The binder covers a mostly helical face of a DUF86 domain-containing protein from Sulfuricurvum sp., where nonpolar side chains lie among acidic and basic ones. The binder is an 87-residue minibinder that meets this surface with its second and third helices and the loop between them. All structures and outcomes here are computed, and none is measured.

Target: MSKRGELLFLQDILDSTEAIFEFTNGLSVDEFSANRLVYSATIREFEIIGEATIHLSDETLSKYDQIVWRDLKDFRNILIHEYFGVDSQIVYNTIKNDLPLLKNVVQKMIEDYS

Starting binder, the first parent: DDDDRRALRALVAEMRRYIRRLRSGGISEDDLDELLEGMSEELEAIARLMREVGSGFSDEEVEEAVDVLVAFRRYARLLQMEREERQ

This is the structural model for those sequences.
Amino acid sequence: MSKRGELLFLQDILDSTEAIFEFTNGLSVDEFSANRLVYSATIREFEIIGEATIHLSDETLSKYDQIVWRDLKDFRNILIHEYFGVDSQIVYNTIKNDLPLLKNVVQKMIEDYS
Amino acid sequence: DDDDRRALRALVAEMRRYIRRLRSGGISEDDLDELLEGMSEELEAIARLMREVGSGFSDEEVEEAVDVLVAFRRYARLLQMEREERQ
């Protein structure tokens, strides 16, 4: 993939991450679990994040090993293939525990491309 | 519930209206900047409303709203990036 094309995918990841923070702002896990609009929008954004990661080269990803990029791809595959959906507690914990680091790393990746 | 449905439909319609304006062409650079800034404020308002009214919808209503919301956000970003690359 071209370097400019990877920048577009990195921006997708950042935008989707920020959207998830906006959707879930101030929600408890119980409130998140009960809100089908917020849950569904959040799932769609995680799918976008995982899809964008697939388009990043192994060379690019290897430079930023603070993120386990395979986990993002695997999470997308789980979200797409789970007939009954993914436990909202798992999704919520991913938002709270993992997503802030992803945002910071992707911001740095974008800056390094500029 | 019926008020919540009306609010969701209004949000979807508003997002579609913004997308149509962006696609129409003939918008000045100053008007485009204002429109894109208005979309940012609209996305924040939509997120707030979603948190407040997020129950009582069919799967189809949820899917449509999410599809339009994602398209709205991604299209605005793409236009913004294209403008930045031209300049």

The thing to know about changing alanine 47 to phenylalanine and valine 70 to isoleucine is that it strengthens the predicted interaction. Binder Phe47 rests on the target's Glu22 and Phe23, as alanine did. Valine reached only target Ile48, whereas Ile70 also meets Arg44 and Glu45. Larger nonpolar side chains may fill these spaces better, though neither can be credited alone. This mutant becomes the parent.

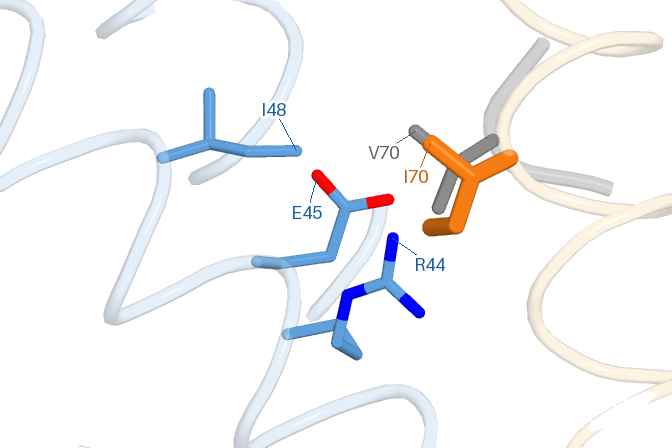
Valine 70 to isoleucine beside target Arg44, Glu45 and Ile48, with the old side chain gray, the new one orange and the target blue. These views use one predicted model apiece and draw its polar contacts as dashes; the text counts only contacts that most of the models share.

With valine 53 to lysine and arginine 73 to glutamate, the parent is expected to remain by far the better binder. The mutant has no reliable modelled placement. Binder Val53 only grazed the target, but Arg73 formed salt bridges with its Asp15 and Glu45, so a glutamate there probably meets repulsion.

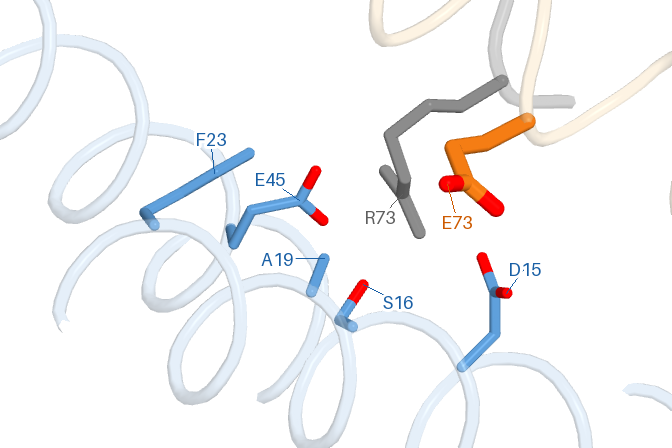
Arginine 73 to glutamate, overlaid on the parent's pose, with target Asp15, Ser16, Ala19, Phe23 and Glu45.

In the mutant with glutamate 41 to arginine and arginine 77 to threonine, the modelled grip tightens. Binder position 41 makes no lasting contact either way. Thr77 gives up arginine's salt bridge to target Asp12, but touches Gln11 and hydrogen-bonds to Asp15. Binder Arg73 switches its bridge from Asp15 to Asp12, so the shorter neighbor may give it room. Both substitutions are carried forward.

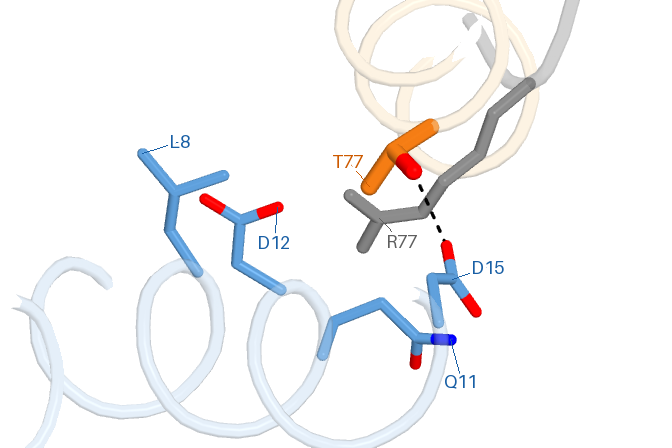
Arginine 77 to threonine, with target Leu8, Gln11, Asp12 and Asp15.

Following phenylalanine 57 to tyrosine and leucine 69 to phenylalanine, predicted affinity decreases relative to the parent. Binder Tyr57 trades nonpolar contact with target Leu37 for a backbone hydrogen bond to Arg36, perhaps a poor exchange. Phe69 meets target Phe23 just as leucine did, while binder Arg73 loses its bridge to Asp12.

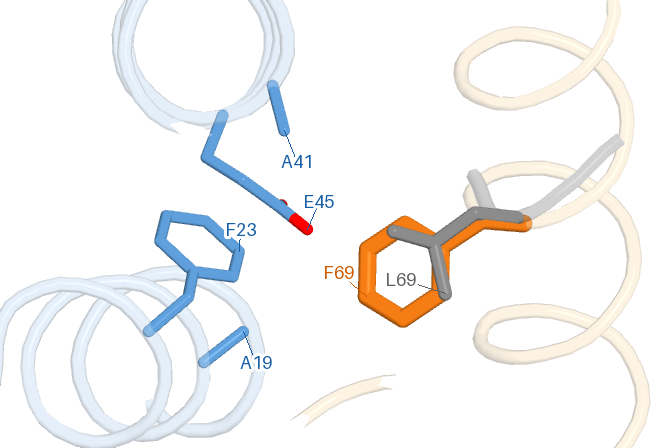
Leucine 69 to phenylalanine, with target Ala19, Phe23, Ala41 and Glu45.

Changing arginine 51 to methionine and methionine 81 to tyrosine greatly weakens the computed interaction. Binder Arg51 held target Glu22 by both a salt bridge and a hydrogen bond to its backbone. Methionine's side chain can make neither, and lies against target Leu27 and Asn35 instead. Binder Tyr81 also loses the hold that Met81 had on the target's Leu7, Leu8 and Gln11.

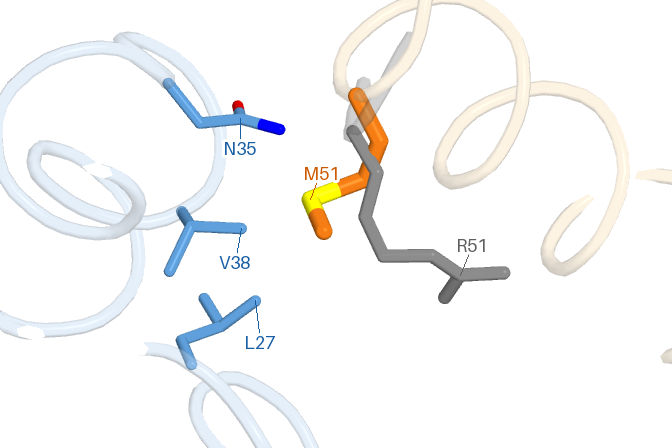
Arginine 51 to methionine, with the parent overlaid on the new pose, near target Leu27, Asn35 and Val38.

If arginine 51 to lysine and glutamate 63 to methionine go ahead, the parent is predicted to bind much better than the mutant. Binder Lys51 keeps the charge but finds no stable partner, suggesting that arginine's broad hydrogen-bonding tip matters. Met63 reaches target Tyr83 and Phe84, where glutamate only brushed Arg44, but this evidently does not compensate.

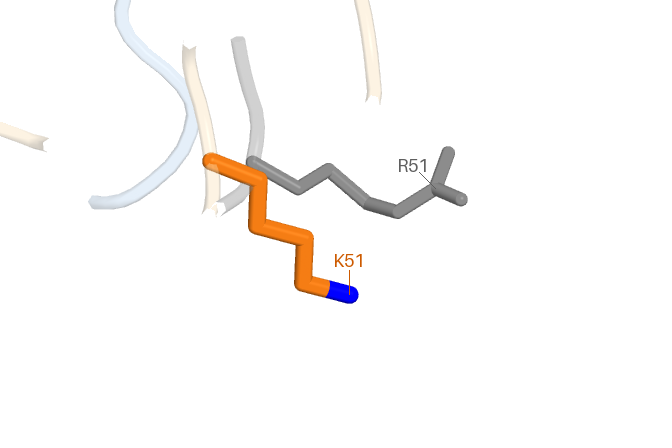
Arginine 51 to lysine, with the parent overlaid on the new pose and no target residue near enough to draw.

With arginine 51 to isoleucine and methionine 81 to serine, the predicted grip loosens sharply. The binder shifts, its Ile51 touches only target Asn35, and its small Ser81 makes no lasting contact. In all three mutants lacking Arg51, binder Phe47 leaves target Ala19 and Glu22, and binder Met50 leaves Phe23. The arginine probably anchors this part of the second helix.

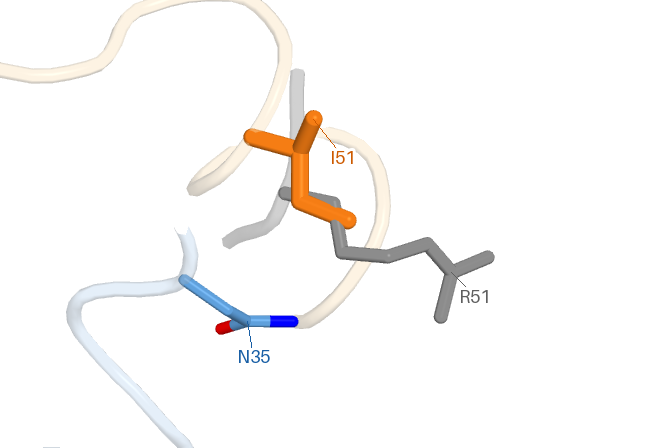
Arginine 51 to isoleucine, with the parent overlaid on the new pose, beside target Asn35.

After glycine 54 to valine and isoleucine 70 to tryptophan, computed affinity falls steeply, and no dependable complex emerges. Binder Gly54 made a backbone-to-backbone hydrogen bond with target Arg36, a close approach that a branched side chain could obstruct. Tryptophan may also be too bulky for the space isoleucine occupied against target Arg44 and Glu45.

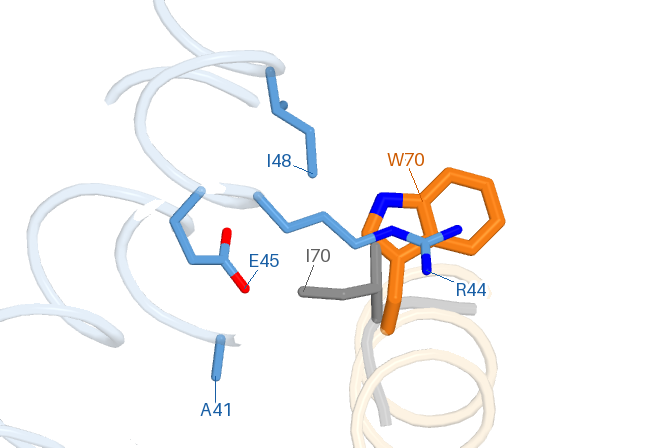
Isoleucine 70 to tryptophan, with target Ala41, Arg44, Glu45 and Ile48.

What matters about isoleucine 27 to leucine with methionine 81 to phenylalanine is that the pair greatly weakens predicted binding. Binder position 27 stays clear of the target. Phe81 keeps target Leu7 and Leu8 and exchanges Gln11 for Arg4, while binder Phe47 loses Ala19. A rigid ring may fit less well than flexible methionine, but these small changes hardly explain so large a drop.

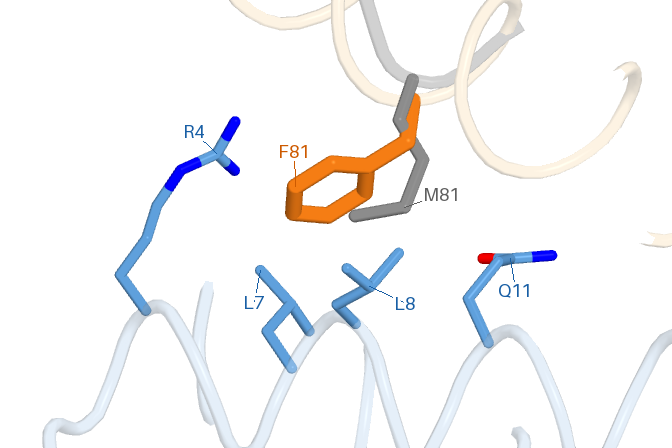
Methionine 81 to phenylalanine, with target Arg4, Leu7, Leu8 and Gln11.

Given leucine 78 to lysine and glutamate 85 to isoleucine, the parent is expected to stay far ahead. Binder Leu78 lay against target Leu8, and Glu85 formed a salt bridge with target Arg4. Neither replacement keeps its contact. A charge now faces a nonpolar residue and a nonpolar residue faces a charge, which probably frees this end of the third helix.

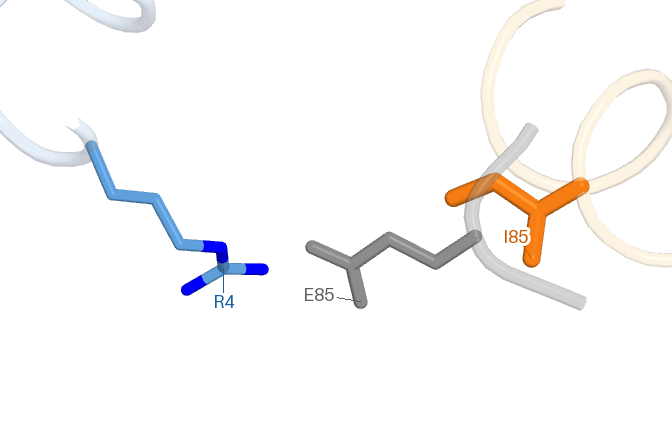
Glutamate 85 to isoleucine, beside target Arg4.

The modelled grip of the mutant with phenylalanine 57 to tyrosine and aspartate 59 to alanine loosens. Binder Tyr57 again leaves target Leu37, Ala59 cannot keep aspartate's salt bridge to target Arg36, and Gly54 loses its backbone bond to that same residue. The loop seems less well seated.

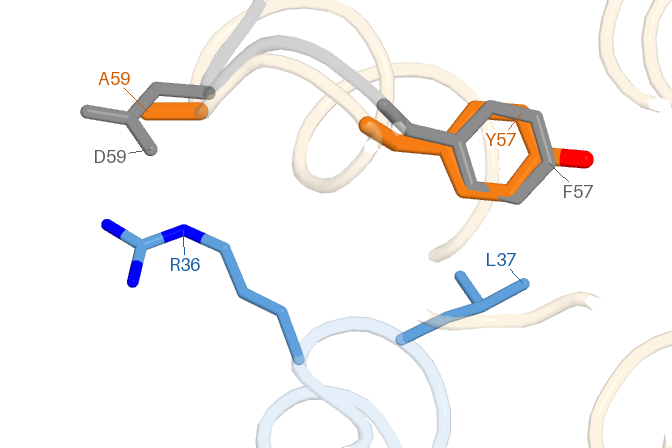
Phenylalanine 57 to tyrosine and aspartate 59 to alanine, with target Arg36 and Leu37.

Following aspartate 59 to alanine and glutamine 80 to arginine, predicted affinity increases over the parent's. The bridge to target Arg36 is again lost, but binder Arg80 forms one with target Asp15, where glutamine had no regular partner. The new pairing plausibly outweighs the old, and the result casts suspicion on Tyr57 in the previous mutant. This mutant becomes the parent.

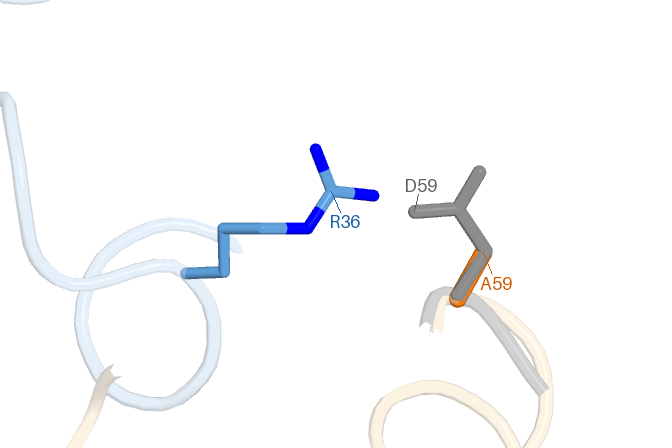
Aspartate 59 to alanine, beside target Arg36.

Changing arginine 73 to glutamine and arginine 74 to histidine severely weakens the predicted interaction, leaving the binder's placement uncertain. Its Arg73 bridged target Asp12 and Glu45 and hydrogen-bonded to Ser16, while Arg74 bridged Asp12 and lay against Ile48. Shorter, largely neutral side chains probably cannot satisfy this acidic patch.

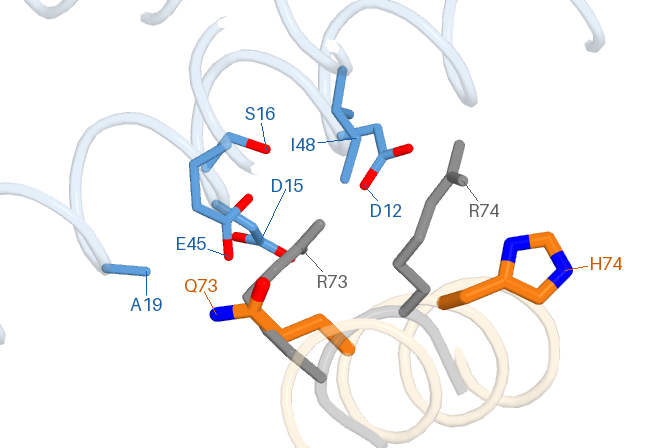
Arginine 73 to glutamine and arginine 74 to histidine, overlaid on the parent's pose, with target Asp12, Asp15, Ser16, Ala19, Glu45 and Ile48.

If tyrosine 18 to phenylalanine accompanies arginine 73 to glutamine, the parent is predicted to be much the better binder. Again no trustworthy complex forms, even with binder Arg74 intact. Binder Tyr18 had no lasting target contact, so the missing charge at 73 is the likelier cause.

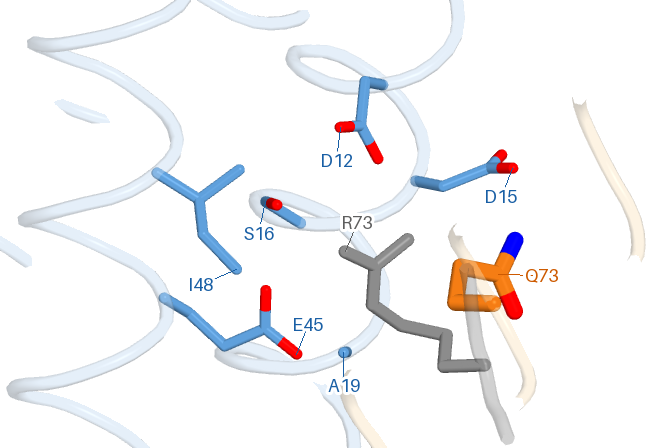
Arginine 73 to glutamine, overlaid on the parent's pose, among target Asp12, Asp15, Ser16, Ala19, Glu45 and Ile48.

With arginine 23 to glutamate and arginine 73 to glutamine, the computed grip loosens drastically and the binder finds no settled position. Its Arg23 sits in the first helix, outside the interface, which again points toward the lost salt bridges of Arg73.

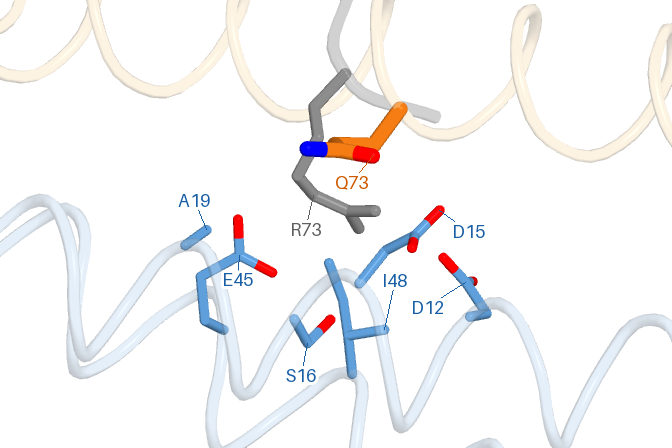
Target Asp12, Asp15, Ser16, Ala19, Glu45 and Ile48 around arginine 73 to glutamine, overlaid on the parent's pose.

After arginine 73 to glutamine and glutamate 85 to aspartate, expected affinity drops far below the parent's, with no reliable structure to inspect. Binder Asp85 keeps the charge that paired with target Arg4, though with less reach. Its effect cannot be separated from that of Gln73, which is common to four such results.

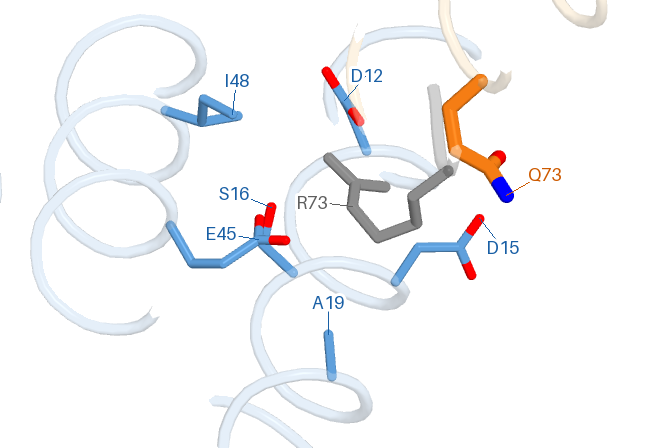
Arginine 73 to glutamine, overlaid on the parent's pose, facing target Asp12, Asp15, Ser16, Ala19, Glu45 and Ile48.

The thing to know about serine 55 to asparagine with arginine 74 to asparagine is that it greatly weakens modelled binding. Binder Asn55 skims target Ala34, as serine did, and also Arg36. Asn74 loses target Asp12 and Ile48, and binder Arg73 lets go of Asp12 and Glu45 too. The neighboring arginines seem to work as a pair.

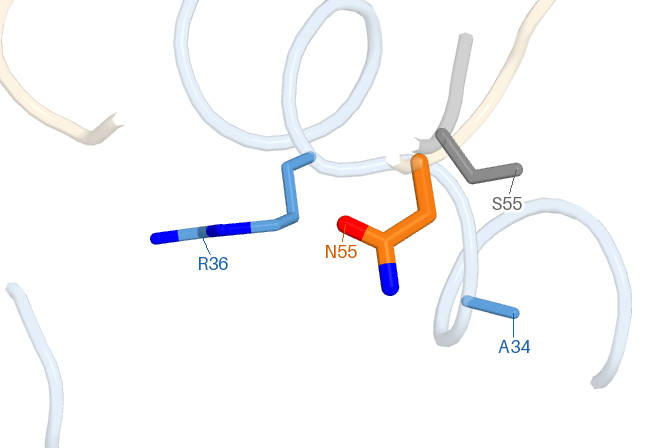
Serine 55 to asparagine, with target Ala34 and Arg36.

The best design overall carries Arg41, Phe47, Ala59, Ile70, Thr77 and Arg80. It is predicted to bind far better than the starting binder, and its interface is modelled with confidence.

Final binder: DDDDRRALRALVAEMRRYIRRLRSGGISEDDLDELLEGMSRELEAIFRLMREVGSGFSAEEVEEAVDVLIAFRRYATLLRMEREERQ

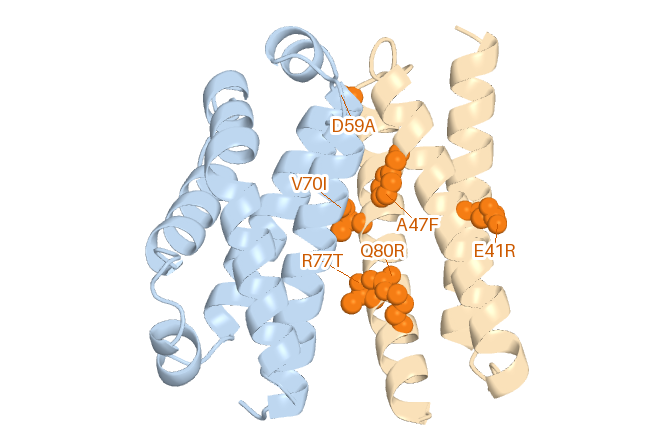
The final complex, with the target pale blue, the binder pale orange and side chains that differ from the start as orange spheres.

Since every substitution came with a partner, the preferences at single positions are inferences. The predictions favor binder arginines at 73, 74 and 80 against the target's Asp12, Asp15 and Glu45, with a small polar threonine at 77. They also favor arginine specifically at binder position 51 for target Glu22, and glutamate at 85 for target Arg4.

Around these charges, they favor nonpolar binder side chains: Phe47 on target Phe23, Phe57 on Leu37, Ile70 against Arg44 and Glu45, and Leu78 and Met81 on Leu8. Binder Gly54 lets the two backbones meet, while the salt bridge from position 59 appears dispensable. They argue against replacing binder Arg51, Arg73 or Arg74, adding bulk at 54 or tryptophan at 70, putting tyrosine at 57, or exchanging Met81 for a ring or a small polar residue.